Researcher: The site on this alphaproteobacterial RidA family protein mixes greasy helical side chains with acidic and basic ones, so a binder has to cover hydrophobic surface while accommodating the charges around it. Our binder is a nanobody, numbered sequentially along the chain rather than by an antibody scheme.

Target: MADNGVKILDPDGAFKPTGTWSLGTRAGDFVFVAGMRGLDPKTNLLVEGVEARITQAFLNMQLIAKSEGATLQDAVRLVVYVTDMDLYRGVTNQVQEKLWDGGPFPPRTILEVAGLNQEDFFEVEGTFYAPQ

Starting nanobody: QVQLQESGGGLVQAGGSLRLSCAASGSLLDFTFQGWYRQAPGKEREFVAGINTEGRTVYADSVKGRFTISRDNDTVYLQMNSLKPEDTAVYYCAAEQPDDGSASEYLLYWGQGTQVTVSS

Predicted structure:
């Protein structure tokens, strides 16, 4: 753990960041997960299909949270980024319905952005309550 | 209240085509999204296709190149070509519109579903 109380997370089985960012951090009881896109962790390629890719983005986030003992149900905050609000909000909501087993759902901001890396359409970040 | 009604389902041989329609009724219709989901026996409902007010479309990977979504006013269509047995499902129309003055709320409407059965 760093002297400032921030632990950099690098769990086995996650893809490796290639730039100036970490997959996540822990500070006290909270875990902060970087923005996740729907990359297949085995191939490092974007999953094909709108619903499948959105699902994979959430599962990539959960993989980081689970390394610290949390699941999606422990999320205390989500931020969702889409490149077309009308086109992607509904399917995002349906994916969350499935992954949270009908609720309850964490607080969420969803916003439309001009673009995402690789001309992707979906990214999600989350904060998790994961006391040890 | 907004109501959605699907039509055009039925039994078709593999390789065949069907065209689904979804008509909307109600006052003050202002859909920003219209689309189709499907649910096969024993599976969760899955996204098939969607269209926004600007005419931009998205598709599930499994139907790209075979299905085409389109709209005419408040009616949305799904042209399904080169049908496979794996396309057998109940198809649901979905539509979304803003809820009054709440910027954070959208109303989601579902049709009752129409059965599509593709025989080999």
């Amino acid at each position: 753990m760093a002297d400032n109380g921030v632990k950099i997370l690098d769990p086995d089985g996650a893809f490796k960041p290639t730039g100036t960012w970490s997959l996540g951090t822990r500070a006290g009881d909270f875990v902060f997960v970087a923005g996740m896109r729907g990359l297949d962790p085995k191939t490092n390629l974007l999953v094909e299909g709108v619903e499948a890719r959105i699902t994979q983005a959430f599962l990539n986030m959960q993989l980081i949270a689970k390394s610290e003992g949390a699941t999606l149900q422990d999320a205390v905050r989500l931020v969702v980024y889409v490149t077309d609000m009308d086109l992607y909000r509904g399917v995002t909501n349906q994916v969350q319905e499935k992954l949270w087993d009908g609720g309850p759902f964490p607080p969420r901001t969803i916003l439309e952005v001009a673009g995402l890396n690789q001309e992707d359409f979906f990214e999600v970040e989350g904060t998790f309550y994961a006391p040890q | 209240q907004v109501q959605l009604q699907e039509s055009g389902g039925g039994l078709v041989q593999a390789g065949g085509s069907l065209r689904l329609s979804c008509a909307a009724s109600g006052s003050l219709l202002d859909f920003t999204f219209q689309g189709w989901y499907r649910q096969a026996p024993g599976k969760e409902r899955e996204f098939v296709a969607g269209i926004n007010t600007e005419g931009r479309t998205v598709y599930a990977d499994s139907v790209k190149g075979r299905f085409t979504i389109s709209r005419d006013n408040d009616t949305v269509y799904l042209q399904m070509n080169s049908l496979k047995p794996e396309d057998t499902a109940v198809y649901y129309c979905a539509a979304e519109q803003p809820d009054d003055g709440s910027a954070s709320e959208y109303l989601l409407y579902w049709g009752q579903g129409t059965q599509v059965t593709v025989s080999s």

Modeller: All structures and outcomes here are computed predictions, with no laboratory measurement behind them. The nanobody starts with its CDR1 and CDR2 loops around the target's Asp84, Asp86 and Leu87, and CDR3 against Arg89. Its framework meets the target's Val50, Glu51, Val91, Gln94 and Lys98. Each candidate is compared with the working design, the best so far.

Researcher: With R56L+T57K, is binding tightened or loosened?

Modeller: Loosened, by the look of the prediction. In CDR2, Arg56 forms a salt bridge with target Asp84 and rests against Leu87. Leucine keeps only the nonpolar contact, while Lys57 loses threonine's faint touch on target Leu87. The missing bridge is a plausible cause, but the swaps are not separated.

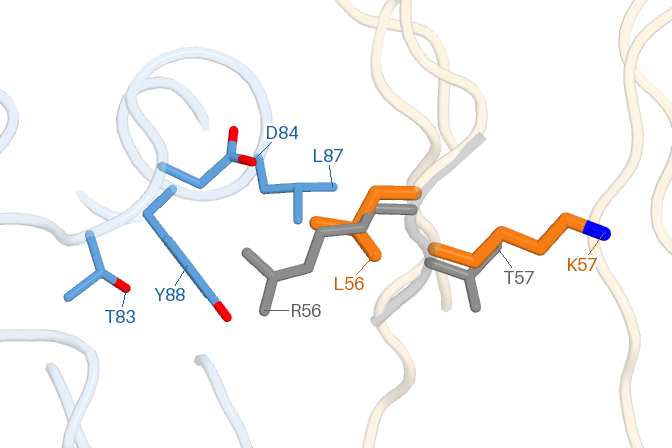
R56L+T57K near target Asp84, Leu87 and Tyr88, with old side chains gray, new ones orange and target residues blue. In every panel, a dashed line is a polar contact in that particular model; the discussion ignores those that don't recur across predictions.

Researcher: Does Y106D reduce affinity?

Modeller: Yes, predicted affinity falls. Tyr106 in CDR3 lies against target Arg89, whereas aspartate forms salt bridges with target Arg89 and Arg108. Meanwhile, the framework loses its packing on target Glu48 and Gln94, so the new charge pairing may come at the expense of the wider fit.

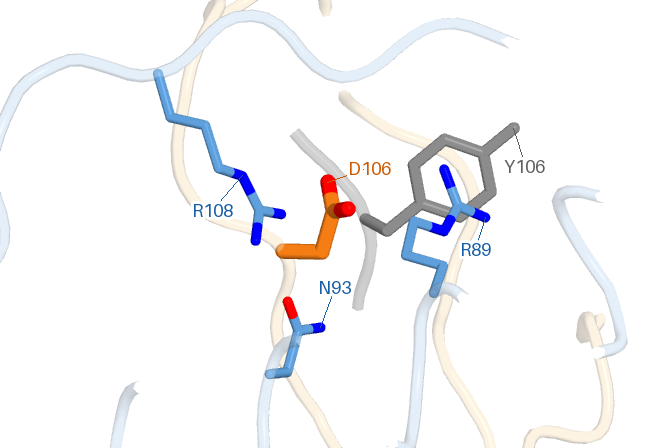
Y106D near target Arg89, Asn93 and Arg108, with the old binder laid onto the new pose.

Researcher: Would you expect T32V+V58L to loosen the hold?

Modeller: Yes, the modelled hold loosens. Position 32 in CDR1 still meets target Asp86, and position 58 in CDR2 still meets target Val50, Leu87 and Tyr88. These unchanged contacts don't explain the loss.

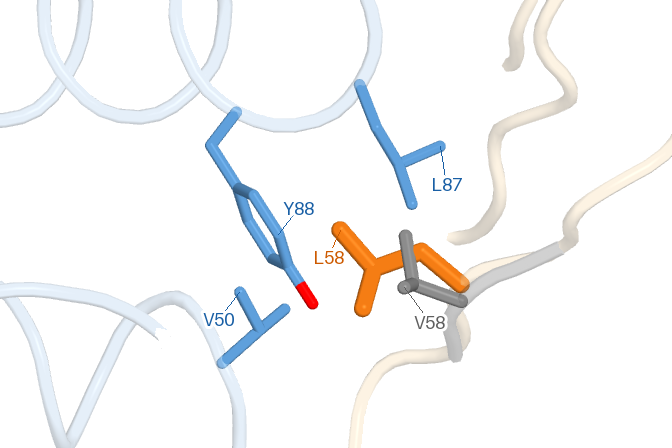
V58L beside target Val50, Leu87 and Tyr88.

Researcher: Would T32V alone be preferred over the working design?

Modeller: No, they are predicted to bind about equally, so Thr32 stays. Valine has a similar branched shape and keeps the contact with target Asp86. That points to V58L as the liability in the previous pair, perhaps because leucine is too bulky there.

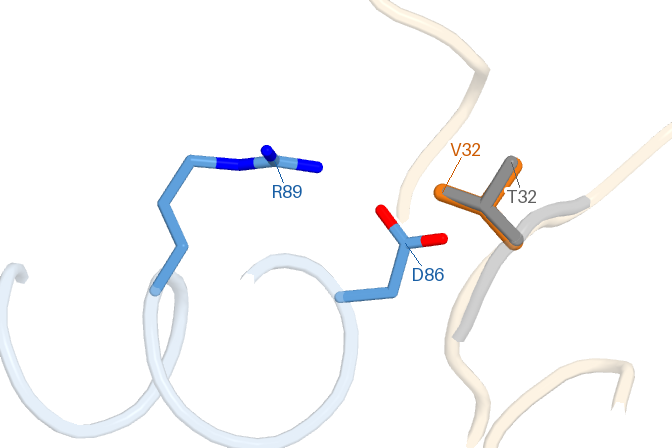
T32V beside target Asp86 and Arg89.

Researcher: How would F33T change the interaction?

Modeller: It is predicted to weaken it greatly. Phe33 in CDR1 covers target Asp86 and Leu87. Threonine only grazes Asp86, and the binder's Thr32 loses its packing there too. Framework Tyr37 gains hydrogen bonds to the target backbone at Gly90 and Val91, apparently too little to replace the ring.

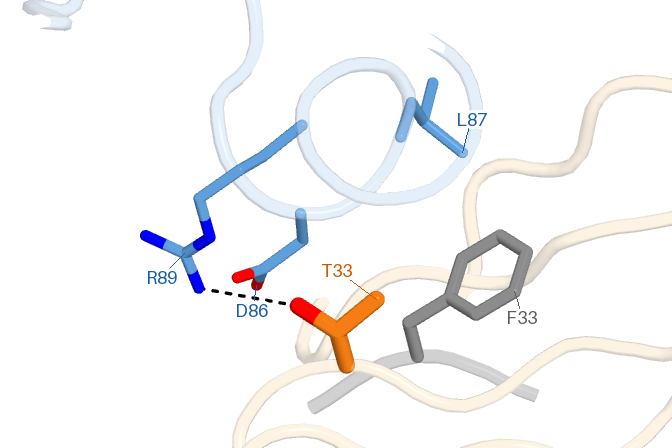
F33T beside target Asp86, Leu87 and Arg89.

Researcher: Is F33D+R56K deleterious to binding?

Modeller: Yes, severely so in the prediction. The variant cannot be placed reliably, so its contacts are unknown. Aspartate would put negative charge where the ring met target Asp86, and lysine might not reproduce arginine's bridge to target Asp84, but either explanation is inference.

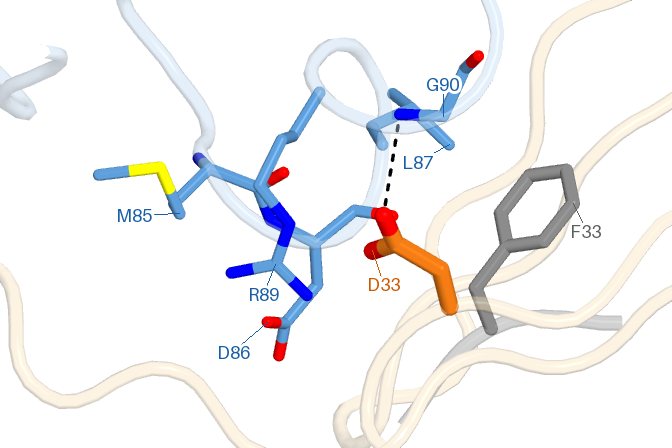
F33D with target Asp86, Leu87 and Arg89.

Researcher: Does T32A tighten or loosen binding?

Modeller: It is expected to loosen it. Alanine still touches target Asp86, and binder Tyr106 gains a hydrogen bond to target Asn93. Since valine was tolerated, the branched bulk at position 32 may matter more than threonine's hydroxyl.

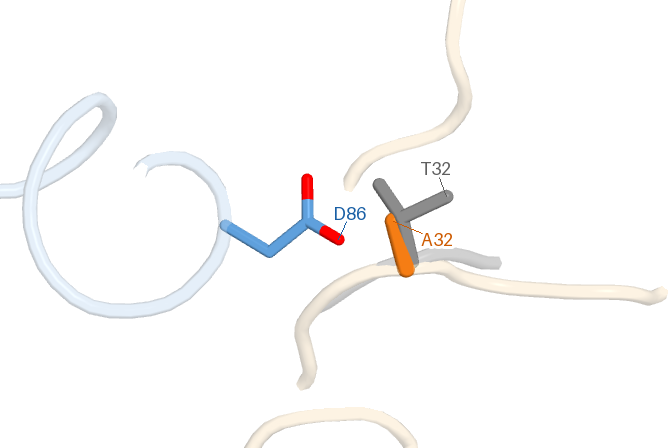
T32A beside target Asp86.

Researcher: Does F33Y lower affinity?

Modeller: Yes, predicted affinity drops sharply, and no dependable pose emerges. Tyrosine adds only a hydroxyl to the ring that lay against target Asp86 and Leu87. That spot may lack the room or the hydrogen-bonding partner a buried hydroxyl needs.

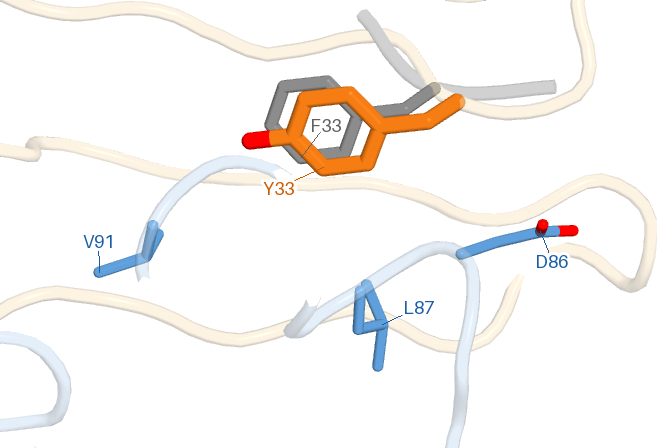
F33Y with target Asp86, Leu87 and Val91.

Researcher: Would you expect F33P to loosen the hold?

Modeller: Yes, it loosens in the model. Proline makes no lasting target contact, binder Thr32 leaves target Asp86, and framework Trp110 leaves target Gln94. New contacts with target Asp84, Val91 and Gln94 from elsewhere in the binder seem not to compensate.

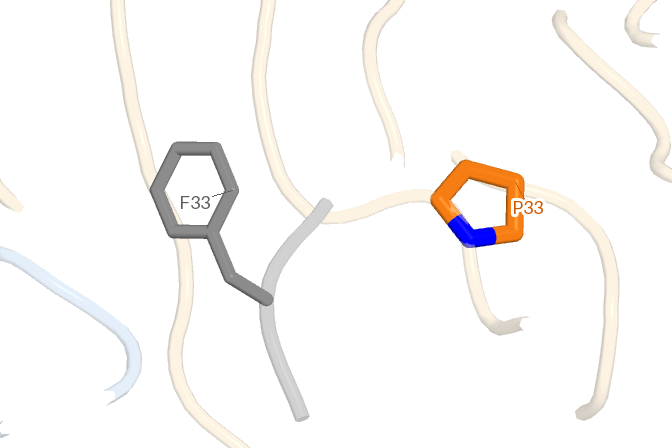
F33P with the old binder laid onto the new pose and no target residue close enough to draw.

Researcher: Would V58W+E96S be preferred for engaging the target?

Modeller: No, the working design is predicted to bind far better. Binder Val58 sits against target Val50, Leu87 and Tyr88, while Glu96 in CDR3 just brushes target Gly90. Tryptophan may overcrowd its site, but the variant's placement is uncertain, and losing the glutamate could also matter.

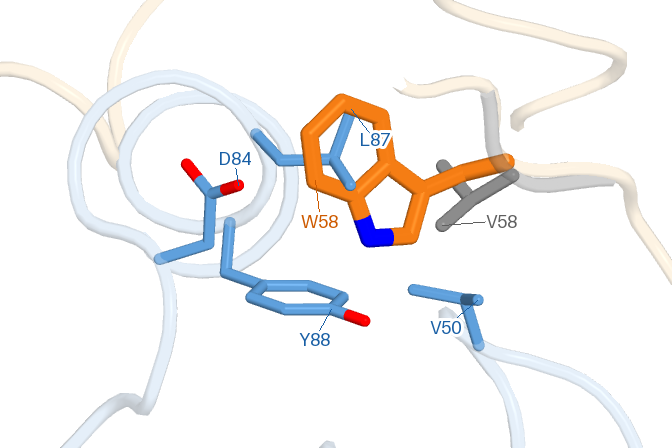
V58W near target Val50, Leu87 and Tyr88, with the variant laid onto the earlier design's pose.

Researcher: What would F33L do to the interaction?

Modeller: It would weaken it, according to the prediction. Leucine is hydrophobic, yet fails to keep the ring's contacts with target Asp86 and Leu87. Binder Thr32 and Asp61 lose their packing, and binder Glu96 comes near the like-charged target Asp86. Greasiness alone appears insufficient without phenylalanine's reach and flat shape.

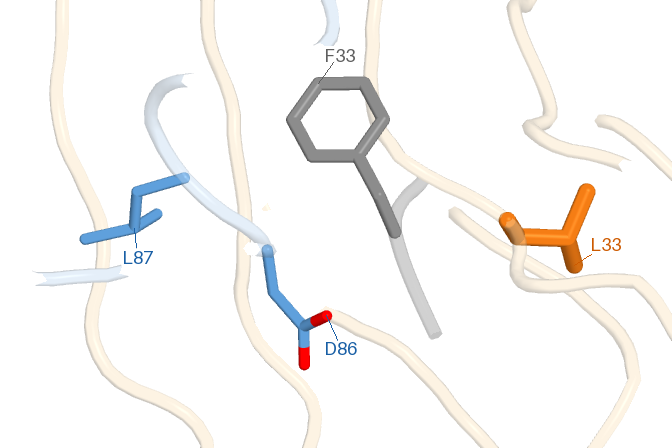
F33L beside target Asp86 and Leu87.

Researcher: Is Y59H deleterious?

Modeller: Yes, computed binding suffers. Tyr59 in CDR2 only skims target Val50, and histidine has no consistent contact. Neighbouring Val58 also loses touch with target Tyr88, suggesting that the binder's tyrosine helps position this stretch.

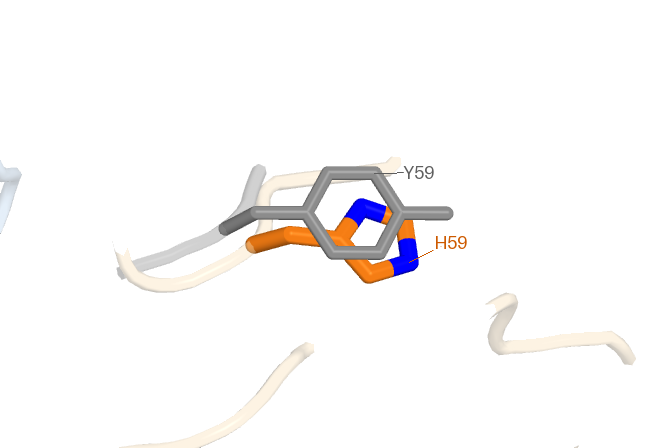
Y59H, with no target residue close enough to draw.

Researcher: With V58A+L108Y, is binding tightened or loosened?

Modeller: Tightened, the prediction suggests, and this becomes the working design. Ala58 keeps target Leu87 but gives up Val50 and Tyr88. In CDR3, Leu108 scarcely reached target Gln94, whereas Tyr108 hydrogen-bonds to target Asn93. Reduced crowding or the new polar contact could be responsible, and neither swap can be credited alone.

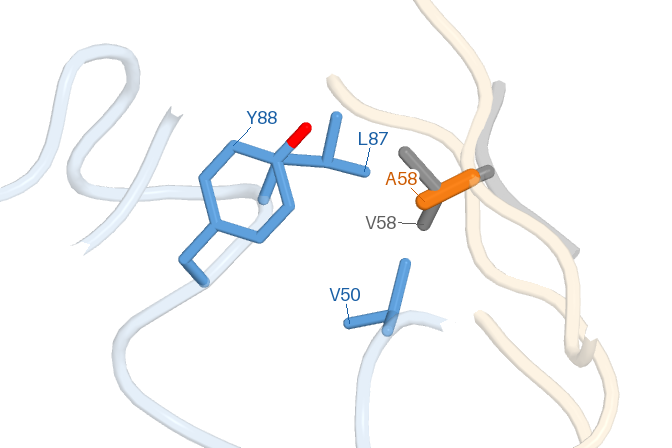
V58A beside target Val50, Leu87 and Tyr88.

Researcher: On that background, does T32N+F33R reduce affinity?

Modeller: Yes, the predicted loss is large, and the binder's position is unresolved. Both swaps alter the CDR1 patch covering target Asp86 and Leu87. Arginine could in principle pair with the aspartate, but a flexible, charged chain is probably a poor substitute for the ring. Asparagine's share is unknown.

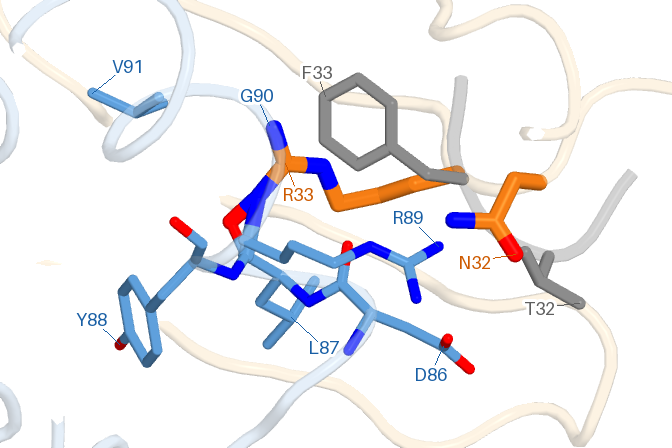
T32N+F33R with the target stretch from Asp86 to Val91.

Researcher: Would you expect T32V to loosen the hold of this working design?

Modeller: No, the modelled hold tightens, and Val32 is carried forward. It meets target Asp86 as threonine did. Binder Tyr108 trades its hydrogen bond to target Asn93 for packing on Gly90, and binder Tyr106 leaves target Arg89. Those shifts don't clearly explain the gain, but they come from a swap that was neutral earlier, so background matters.

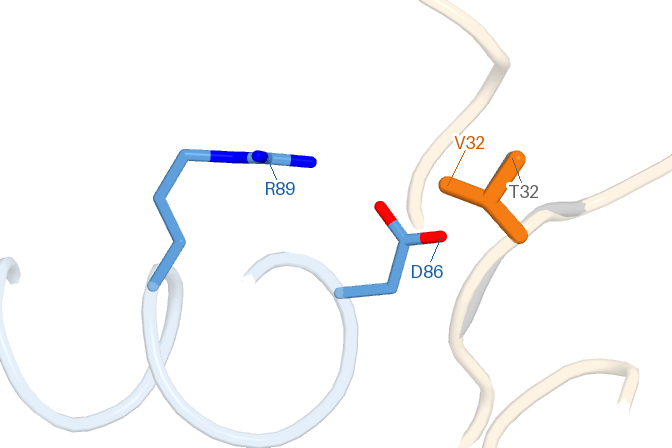
T32V with target Asp86 and Arg89.

Researcher: Would the E96Q candidate be preferred?

Modeller: No, the working design is expected to bind far better. In this background, binder Glu96 forms a salt bridge with target Arg89. Glutamine is similar in size but uncharged, and only grazes target Asp86 and Arg89. Binder Asp99 takes up a bridge to Arg89, so the loss suggests that the charge's location matters.

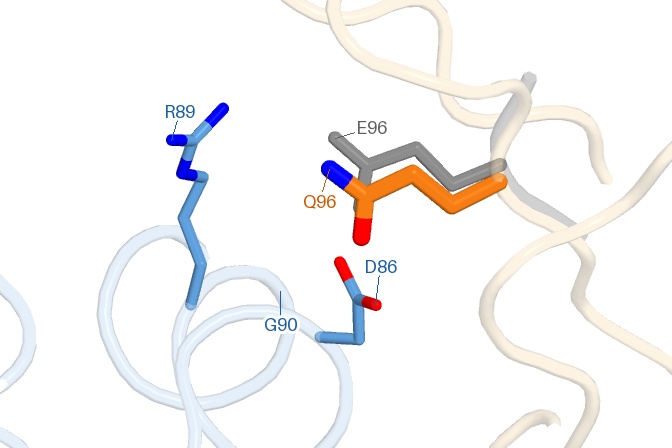
E96Q beside target Asp86, Arg89 and Gly90.

Researcher: How would L107T change the interaction?

Modeller: It is predicted to strengthen it, and the swap is kept. Neither residue at this CDR3 position makes sustained target contact. Elsewhere, binder Ala58 gains packing on target Val50, binder Tyr59 forms a backbone-to-backbone hydrogen bond with that valine, and binder Tyr106 returns to target Arg89. The effect is probably indirect, through how the loop and binder settle.

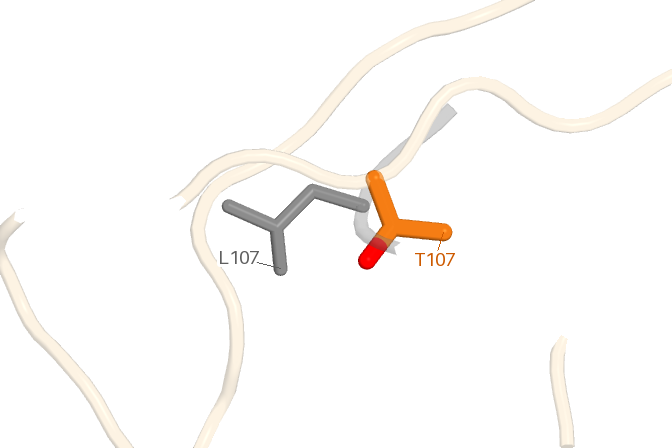
L107T, with no target residue near enough to draw.

Researcher: Which design comes out best overall?

Modeller: The one carrying T32V+V58A+L107T+L108Y. It is predicted to bind far better than the start, with a confidently modelled interface.

Final nanobody: QVQLQESGGGLVQAGGSLRLSCAASGSLLDFVFQGWYRQAPGKEREFVAGINTEGRTAYADSVKGRFTISRDNDTVYLQMNSLKPEDTAVYYCAAEQPDDGSASEYTYYWGQGTQVTVSS

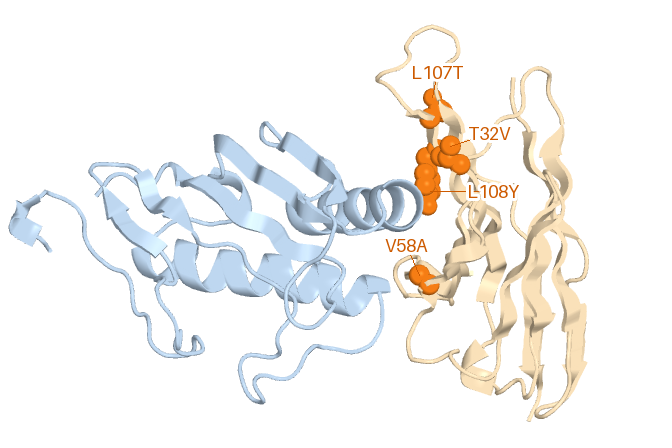
The final complex, with the target pale blue, the binder pale orange and side chains that differ from the start as orange spheres.

Researcher: What does this target want from a binder?

Modeller: The predictions favor phenylalanine at binder position 33, against target Asp86 and Leu87, with a small branched neighbour at 32, preferably valine in the final background. They also favor complementary charges, most clearly binder Glu96 opposite target Arg89 and, less certainly, binder Arg56 opposite target Asp84.

Tyrosines at binder positions 59 and 106 are worth keeping, as is threonine at 107. A small residue at 58 and tyrosine at 108 are supported as a pair. The framework also carries the modelled interface, with Phe47 on target Val50, Glu51 and Val91, Tyr37 and Trp110 on target Gln94, and Glu44 and Arg45 at target Lys98, though no swap probes these.

The predictions argue against replacing the binder's Phe33, even with tyrosine or leucine, neutralizing Glu96, shrinking position 32 and probably enlarging 58. They also discourage gaining salt bridges or hydrogen bonds at the cost of the packing made by its Phe33 and Tyr106.